# Reading an acidic surface: swaps on a small helical binder

The target here is the DUF473 domain-containing protein from *Thermococcus* sp. The binder is a 73-residue minibinder built mostly from helices. Every structure and every outcome below was computed; nothing was measured at the bench.

Target sequence: MEAVVLAGIARRVLDELLKNPYRTIELRGARNVLAVERALEEASRLFLTYDPFEDVSVGTEGLLTELIEARELEMRIPWEESDEREMTVCRARIKLLGLGRVTDVEREGDVILVRVRELLPHEMGMG

Starting binder sequence: DFEARRRGRAALYRSVRGYPRPIRRLLYWFISYEFAPGDRSGLKPPPPEARELAERVYATNPVYRRAYDALAQ

This is the structural model for those sequences.
């Protein structure tokens, strides 16, 4: 299964998705917006992992999700004491498909494309 | 206009979807960086060959060229 990676996802977000497989997640920054856009254009799947962007490799484990829809917007975010900045935010509605392990990685600048093997629950966390 | 930029990037991605995968990937990298959503600090710039490829595509692909010109304005 092919997917675009969302790296550095907080464990709390992953745990919540395991409990309720339909969620809207909010993603900030150009890298995450580009990842969602690429998924809309090519894969329509997102692979969510706790692992940092730089550490994503064959064997990385995470959650394979279907991207249902996404909306991009700018938000005014407090920046330092008295300053505000517009930040690009993407809200992505996703559905958990299963647990996965990366079998192939293709890095394209700030977009990581992966092939993912679905795991049974007893396989996750073990070699 | 934020929405116009998003639609512009999408049009550019579609205009090069038909190229072979290695070429398409370089073009996607170039487009994503050149027209990044918001602040592109921290994004990795494309290698020189991606820019060279994009210049050749601009010269030979009218759909890409029109989308590029519309977005670059």
């Amino acid at each position: 299964m092919e997917a675009v990676v969302l790296a550095g996802i907080a464990r709390r977000v992953l745990d919540e998705l395991l409990k309720n497989p339909y969620r809207t997640i909010e993603l900030r920054g150009a890298r995450n917006v580009l990842a969602v856009e690429r998924a809309l254009e090519e894969a329509s799947r997102l692979f969510l992992t706790y692992d940092p962007f730089e550490d994503v490799s064959v064997g990385t484990e995470g959650l394979l999700t279907e991207l249902i829809e996404a909306r991009e917007l700018e938000m005014r975010i407090p920046w330092e004491e008295s300053d505000e900045r517009e930040m690009t935010v993407c809200r992505a509605r996703i559905k958990l498909l299963g647990l996965g392990r990366v079998t192939d990685v293709e890095r394209e600048g700030d977009v990581i494309l992966v092939r993912v093997r679905e795991l049974l629950p007893h396989e996750m966390g073990m070699g | 206009d934020f929405e116009a930029r998003r639609r512009g990037r999408a049009a550019l991605y579609r205009s090069v979807r038909g190229y072979p995968r290695p070429i398409r990937r370089l073009l996607y990298w170039f487009i994503s960086y050149e027209f990044a959503p918001g602040d592109r600090s921290g994004l990795k710039p494309p290698p020189p060959e991606a820019r060279e490829l994009a210049e050749r595509v601009y010269a030979t692909n009218p759909v890409y060229r029109r989308a590029y010109d519309a977005l670059a304005q």

The starting design lies across the target with two helices and a loop. On helix 1, the binder's Phe2 rests against target residues Glu72, Leu73, Glu74 and Thr88, while Arg9 forms salt bridges with Glu37 and Glu72. Tyr13 and Arg17 both meet target Glu41. Helix 2 brings Arg21, Arg24 and Arg25 to target glutamates 106, 42 and 108, with Tyr28 and Trp29 alongside. In the loop that follows, Pro37 and Leu43 sit on a more apolar patch made by the target's Ala30, Val33 and Leu34.

Each step below tries its swaps on the parent, meaning the best design so far.

## Tyr28→Arg and Trp29→Lys

Both swaps are on helix 2. In the parent, Tyr28 packs against target Arg38 and Glu42, and Trp29 covers target Glu108 and Gly109.

In the double variant, the predicted bond with the target is far weaker than in the parent, which stays in place. Arg28 gains a salt bridge with target Glu41 but sits close to target Arg38, and Lys29 pairs with target Asp110. Two new salt bridges do not rescue the design. A likely reason is that the broad aromatic surfaces were worth more here than extra charge.

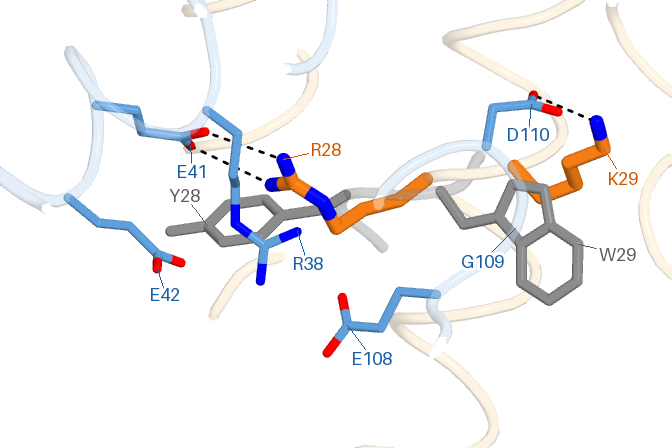
Tyr28→Arg and Trp29→Lys, shown with target residues Arg38, Glu41, Glu42, Glu108, Gly109 and Asp110; the old side chains are gray, the new ones orange and the target's blue. Throughout, dashed lines are the polar contacts of just the one model drawn; only those that persist from model to model count as bonds in the text.

## Tyr13→Arg and Arg25→Tyr

This step places an arginine on helix 1 and a tyrosine on helix 2. Tyr13 packs on target Glu41; Arg25 forms salt bridges with target Glu106 and Glu108.

If this pair is tested, it should come out about level with the parent, so the parent is kept. Arg13 now bridges target Glu37 and Glu41, while Tyr25 gives up its salt bridges and packs on Glu106, Glu108 and Leu113 instead. The charge gained at one position may simply offset the charge lost at the other.

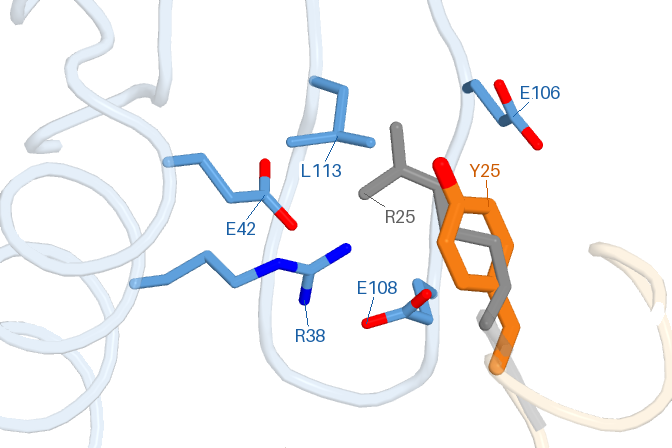
Arg25→Tyr beside target residues Arg38, Glu42, Glu106, Glu108 and Leu113.

## Phe2→Asn and Gly42→Asn

Phe2, near the start of helix 1, packs on target Glu72, Leu73, Glu74 and Thr88. Gly42, in the loop, only grazes target Arg31 and Asp110.

The double variant is predicted to be roughly on par with the parent, which again stays. Asn2 loses Thr88, but its side chain hydrogen-bonds to the backbone of target Leu73 and still packs on the two glutamates. Asn42 makes the same faint contacts as the glycine. At position 2, the new polar contact may make up for the lost aromatic bulk.

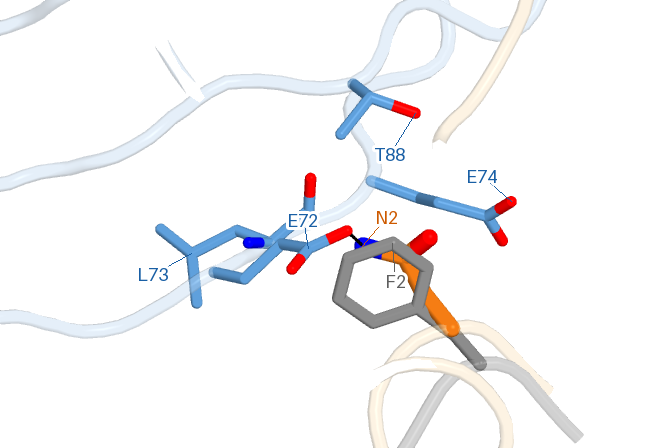
Phe2→Asn with target residues Glu72, Leu73, Glu74 and Thr88.

## Phe2→Asp, Ala10→Pro and Arg21→Lys

Position 2 changes again, this time to an acid. Ala10, on helix 1, lightly touches target Glu41, and Arg21, on helix 2, forms a salt bridge with target Glu106.

Engagement of the target by this triple variant is predicted to wane severely, and the parent stays. The model finds no placement it can trust, so there are no new contacts to read. One plausible factor is that Asp2 would bring a negative charge up to target Glu72 and Glu74, but nothing here separates the three swaps.

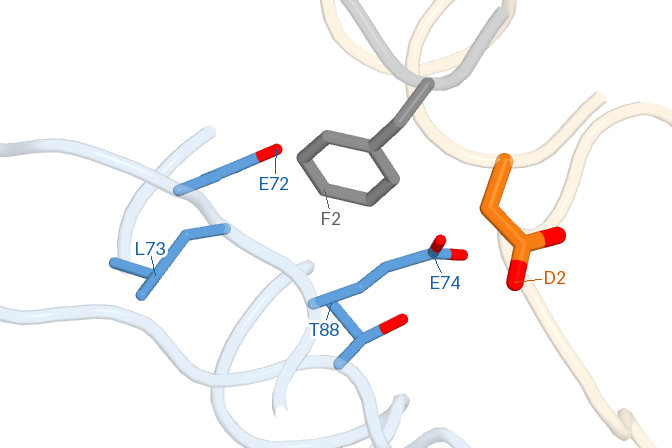
Phe2→Asp, laid onto the earlier design's pose, with target residues Glu72, Leu73, Glu74 and Thr88.

## Tyr13→Leu, Arg17→Leu and Leu43→Arg

Tyr13 packs on target Glu41, and Arg17 forms a salt bridge with the same residue. Leu43, in the loop, packs on target Ala30, Arg31, Leu34 and Asp110.

In this variant, the computed bond with the target is much weaker than in the parent, which is kept. No reliable pose emerges. Leu17 cannot form the salt bridge with Glu41, which may contribute, though the three swaps were only tried together.

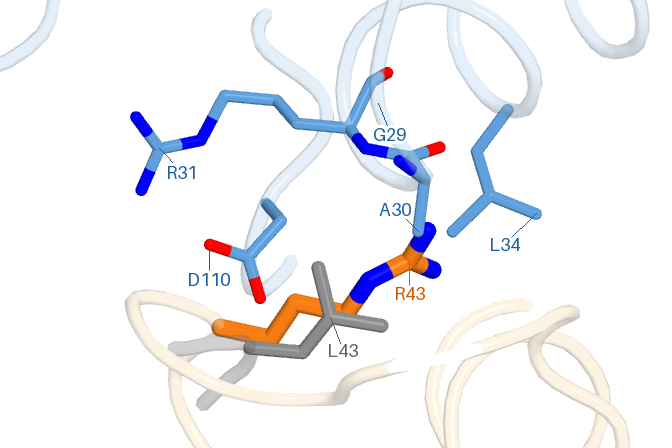
Leu43→Arg, laid onto the earlier design's pose, with target residues Gly29, Ala30, Arg31, Leu34 and Asp110.

## Asp1→Ser, Phe2→Val and Ala36→Pro

Phe2 has its familiar contacts with target Glu72, Leu73, Glu74 and Thr88. Asp1, at the very start of the chain, and Ala36, in the loop, make no steady contact with the target.

If tested, this variant should come out ahead of the parent, and it becomes the new parent. Val2 is smaller and still packs on Glu72, Leu73 and Glu74, but no longer on Thr88. The loop takes up that residue instead: Pro37 packs on it and the backbone of Gly38 hydrogen-bonds to it. This added hold on Thr88 may explain the gain, although no single swap can be credited.

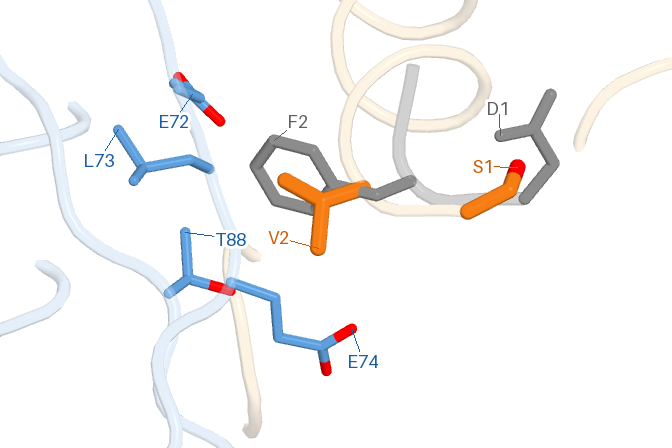
Asp1→Ser and Phe2→Val with target residues Glu72, Leu73, Glu74 and Thr88.

## Arg9→Pro, Tyr28→His and Gly38→Leu

Arg9, on helix 1, bridges target Glu37 and Glu72. Tyr28 packs on target Arg38, Glu41 and Glu42, and the backbone of Gly38 hydrogen-bonds to target Thr88.

This is likely a far poorer binder than the parent, by prediction, and the parent stays. The binder cannot be placed with confidence. Proline generally fits badly inside a helix, so Pro9 may disturb helix 1 as well as removing a charge, but the other two swaps could matter too.

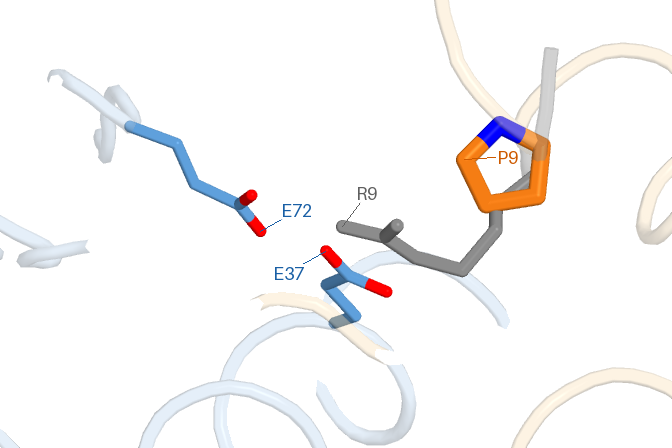
Arg9→Pro, laid onto the earlier design's pose, with target residues Glu37 and Glu72.

## Arg9→Ala, Tyr13→Arg and Arg25→Tyr

The pair at 13 and 25 returns, now joined by Arg9→Ala. Arg9 still bridges target Glu37 and Glu72, and Tyr13 packs on target Glu41. Arg25 bridges target Glu42, Glu106 and Glu108, packs on Glu108 and Leu113, and lies near target Arg38.

Engagement of the target is predicted to fall away sharply, and the parent is unchanged. The model settles on no dependable pose. Since the pair alone came out level on the starting design, losing the positive charge of Arg9 is a natural suspect. The comparison is not clean, because the parent has changed since.

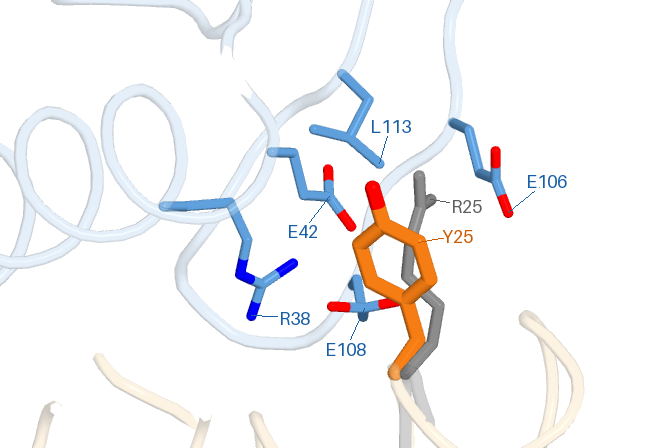
Arg25→Tyr, laid onto the earlier design's pose, with target residues Arg38, Glu42, Glu106, Glu108 and Leu113.

## Ile23→Val and Ser41→Arg

Ile23, on helix 2, and Ser41, in the loop, both lack steady contact with the target.

In this variant, the bond with the target is predicted to be stronger than in the parent, and the double swap is carried forward. Val23 still makes no steady contact, and Arg41 ends up near target Arg85, a pairing of like charges that should not help by itself. The contacts do not explain the improvement.

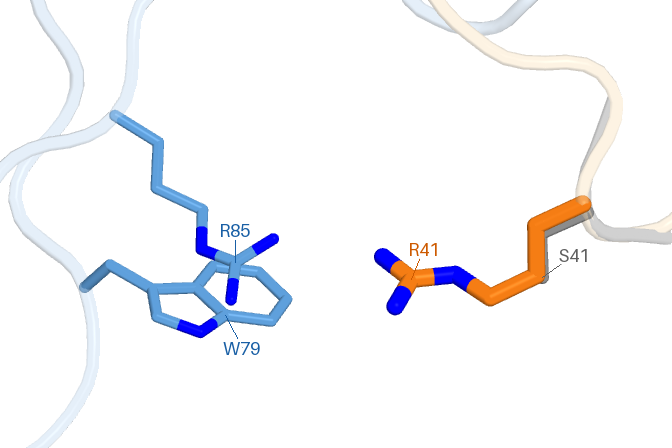
Ser41→Arg with target residues Trp79 and Arg85.

## Ser32→Ala, Gly38→Asn and Lys44→Tyr

Ser32, on helix 2, packs on target Leu34. In the loop, the backbone of Gly38 hydrogen-bonds to target Thr88, and Lys44 packs on target Gly109 and Asp110 with a backbone hydrogen bond to Asp110.

If tested, this variant should come out far behind the parent, which remains. No trustworthy pose is found, and the parent's contacts do not show which swap is responsible.

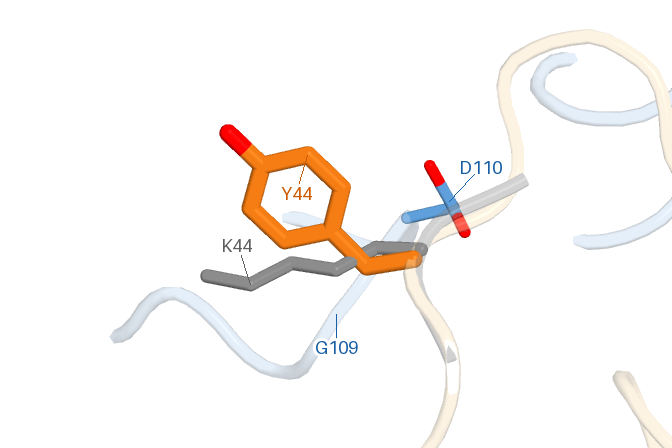
Lys44→Tyr, laid onto the earlier design's pose, with target residues Gly109 and Asp110.

## Pro37→Val and Leu43→Asn

Both swaps fall in the loop. Pro37 packs on target Ala30, Val33, Leu34 and Thr88; Leu43 packs on target Ala30, Leu34 and Asp110.

The pair is likely a far poorer binder than the parent, on the computed evidence, and is not carried forward. The predicted placement is too uncertain to interpret. Asn43 would set a polar group against apolar Ala30 and Leu34, which may be part of the cost.

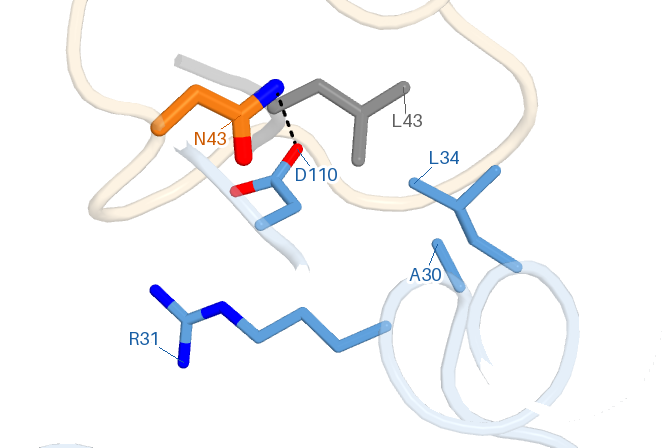
Leu43→Asn with target residues Ala30, Arg31, Leu34 and Asp110.

## Arg17→Phe, Arg21→Ser and Pro37→Asp

Arg17 holds its salt bridge with target Glu41, while Arg21 now only brushes target Glu2 and Glu106. Pro37 packs on target Ala30, Val33, Leu34 and Thr88.

Engagement is predicted to drop steeply, leaving the parent in place. Again there is no pose to rely on. Asp37 would push a charge into a largely apolar patch, a probable handicap, but two arginines are lost at the same time.

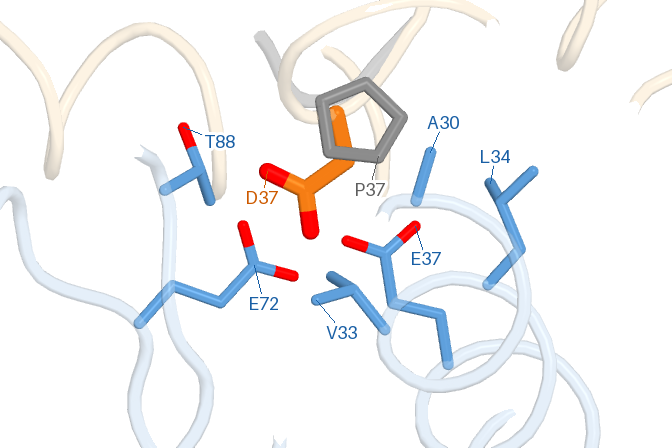
Pro37→Asp, laid onto the earlier design's pose, with target residues Ala30, Val33, Leu34, Glu37, Glu72 and Thr88.

## Gly38→Asn, Lys44→Tyr and Glu55→Ala

Asn38 and Tyr44 come back, this time with Glu55→Ala on helix 3. Gly38 and Lys44 have the same contacts with target Thr88, Gly109 and Asp110 as before, and Glu55 has no steady contact.

In this variant, the modelled bond with the target is stronger than in the parent, and it becomes the new parent. The side chain of Asn38 hydrogen-bonds to Thr88 and to its backbone. Tyr44 keeps the lysine's contacts and adds target Phe53, a likely aromatic match. Pro37 gains a backbone hydrogen bond to Thr88, while Leu43 lets go of Ala30 and Leu34. Asn38 and Tyr44 failed alongside Ser32→Ala on this same parent, so they are unlikely to have caused that failure by themselves.

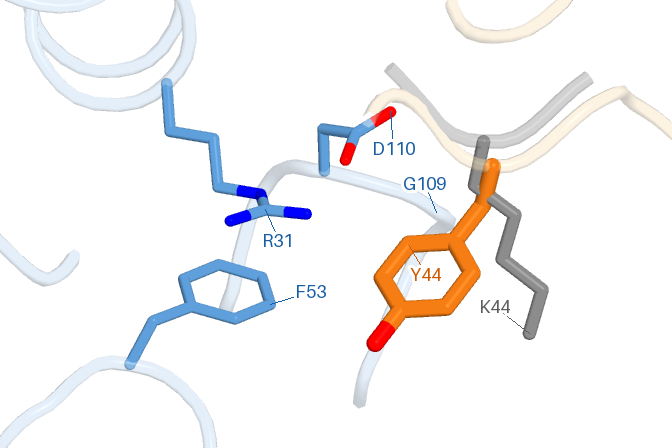
Lys44→Tyr with target residues Arg31, Phe53, Gly109 and Asp110.

## Glu3→Lys and Leu43→Phe

Glu3, on helix 1, brushes target Glu72. Leu43 now packs only on target Asp110.

If tested, the pair should come out far behind the parent, so the parent stays. The model offers no firm pose. Lys3 ought to suit Glu72 better than a glutamate does, so charge there is a poor explanation; the extra bulk of Phe43 may be the problem.

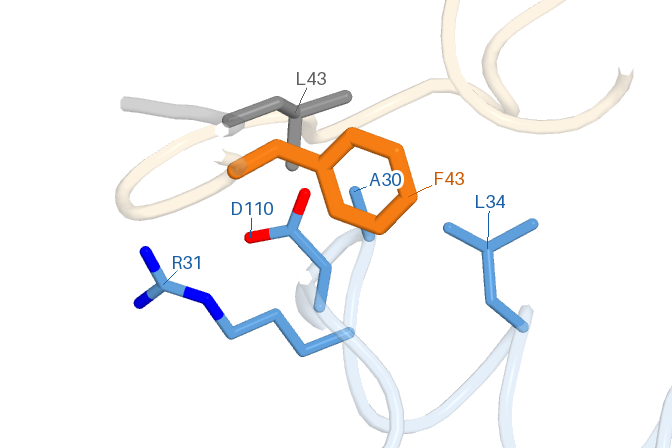
Leu43→Phe, laid onto the earlier design's pose, with target residues Ala30, Arg31, Leu34 and Asp110.

## Arg14→Lys, Arg21→Phe and Arg25→Gln

Arg14 lightly touches target Glu41, and Arg21 does the same with target Glu106 and Leu113. Arg25 packs on target Glu106 and Glu108 and forms salt bridges with both.

This variant is likely a much poorer binder than the parent, as predicted, and is dropped. It has no well-defined pose. Two positive charges facing an acidic stretch of the target disappear together, which plausibly weakens the attraction.

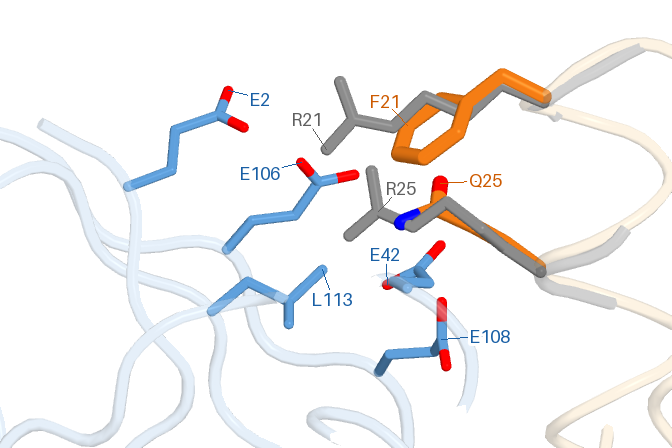
Arg21→Phe and Arg25→Gln, laid onto the earlier design's pose, with target residues Glu2, Glu42, Glu106, Glu108 and Leu113.

## Val2→Leu, Asn38→Gly and Tyr44→Lys

Two of these swaps restore earlier residues. Val2 packs on target Glu72, Leu73 and Glu74. Asn38 hydrogen-bonds to Thr88 and its backbone, and Tyr44 packs on target Phe53, Gly109 and Asp110.

Engagement of the target is predicted to wane, plainly but not drastically, and the parent stays. Leu2 now meets Glu74 and Thr88 only. Gly38 keeps just a backbone hydrogen bond to Thr88, and Lys44 loses Phe53 and sits near target Arg107. Losing the aromatic contact and gaining a like-charged neighbor may both stem from Lys44, though Leu2 could also contribute.

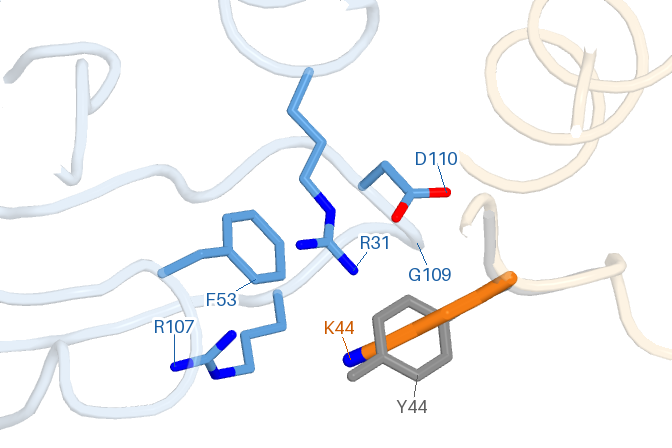
Tyr44→Lys with target residues Arg31, Phe53, Arg107, Gly109 and Asp110.

## Arg6→His, Tyr28→His and Pro37→Leu

Arg6, on helix 1, packs on target Glu72, and Tyr28 packs on target Arg38 and Glu41. Pro37 packs on target Val33, Leu34 and Thr88, with a backbone hydrogen bond to Thr88.

In this variant, the bond with the target is predicted to be far weaker than in the parent, which is retained. His6 and His28 form hydrogen bonds to Glu72 and Arg38, and Leu37 keeps its packing but loses the backbone bond. Arg9 also loses its salt bridge with Glu72. These changes look too modest to account fully for so large a drop.

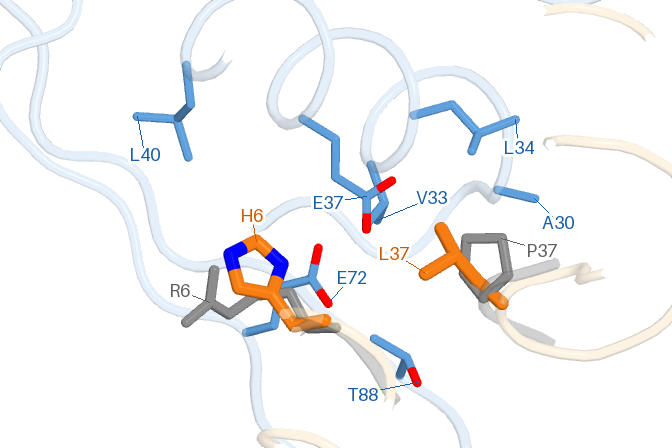
Arg6→His and Pro37→Leu with target residues Ala30, Val33, Leu34, Glu37, Leu40, Glu72 and Thr88.

## Glu3→Gln, Pro37→Ala and Gly42→Met

Glu3 brushes target Glu72, and Pro37 has the contacts just described. The backbone of Gly42 hydrogen-bonds to target Arg31.

If tested, this variant should come out far behind the parent, which stays. Gln3 gains a side-chain hydrogen bond to the backbone of Glu72. Ala37 keeps Thr88 but drops Val33 and Leu34, and Met42 loses the bond to Arg31. The smaller side chain at 37 probably costs apolar contact, though Met42 may share the blame.

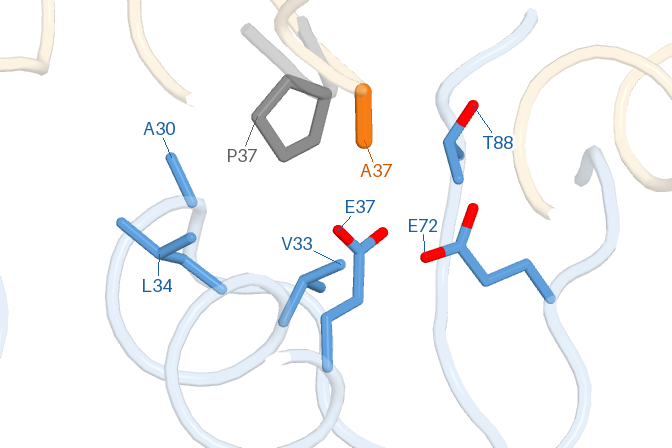
Pro37→Ala with target residues Ala30, Val33, Leu34, Glu37, Glu72 and Thr88.

## Glu3→Lys, Arg5→Lys and Leu43→His

Glu3 brushes target Glu72, Arg5 has no steady contact, and Leu43 packs on target Asp110.

This variant is likely a far poorer binder than the parent, according to the predictions, and the parent holds. No convincing pose appears. Arg5→Lys preserves the charge, so a polar ring replacing Leu43 is a more likely source of trouble, without being proven.

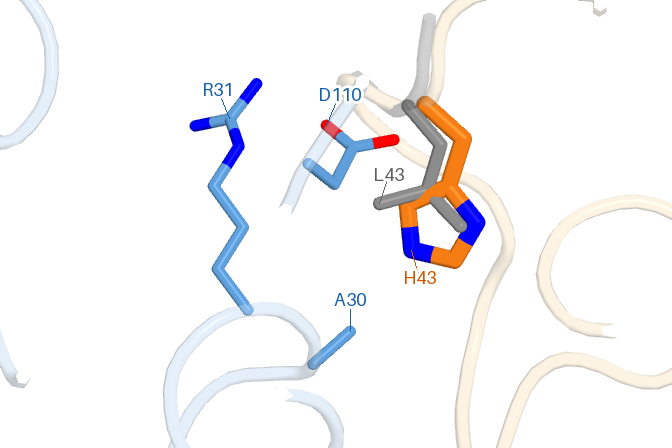
Leu43→His, laid onto the earlier design's pose, with target residues Ala30, Arg31 and Asp110.

## The best design

The overall best is the variant that brought in Asn38, Tyr44 and Ala55, on top of the earlier gains. It is predicted to bind far better than the starting design, with a confidently modelled interface.

Final binder sequence: SVEARRRGRAALYRSVRGYPRPVRRLLYWFISYEFPPNDRRGLYPPPPEARELAARVYATNPVYRRAYDALAQ

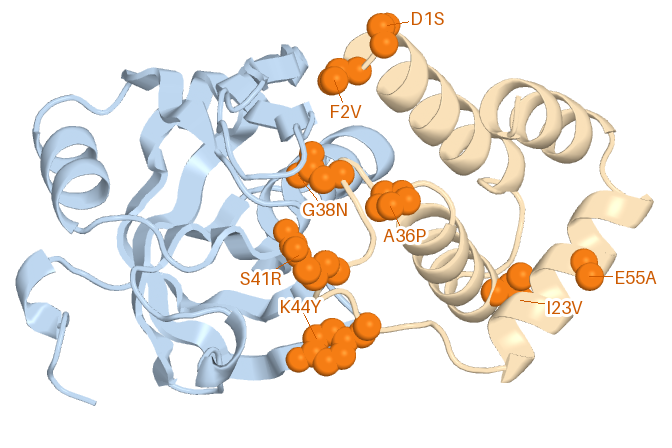
The whole final complex, with the target in pale blue, the binder in pale orange and the side chains that differ from the start as orange spheres.

## What this target wants from a binder

The predictions favor positive charge facing the target's many glutamates. Arg9, Arg17 and Arg25 carry that role, and most variants that removed one fell far behind. The exception is Arg25→Tyr, which held level when Arg13 came with it. Charge is not a cure-all, though: replacing Tyr28 and Trp29 with basic residues fared badly, and histidine at 28 appeared only in failing combinations. Aromatic side chains look like the safer choice there.

Position 2 is tolerant. Asn held level and Val was part of a gain, while Asp appeared only in a failure, so a modest, uncharged side chain seems sensible.

The loop deserves the most caution. At 37, Val, Asp, Leu and Ala all sat in variants that fell far behind, which favors keeping proline. At 43, Arg, Asn, Phe and His did the same, which favors leucine. None of these swaps was tested alone. At 38 and 44, Asn and Tyr are favored for their contacts with Thr88 and with Phe53, Gly109 and Asp110, and restoring Gly and Lys came with a loss. Ser32 is best left alone, and Gly42 accepted Asn but not, in company, Met.

Finally, avoid proline within helix 1, where both attempts failed in combination. Expect some gains, such as the one with Val23 and Arg41, to come without a visible explanation at the interface.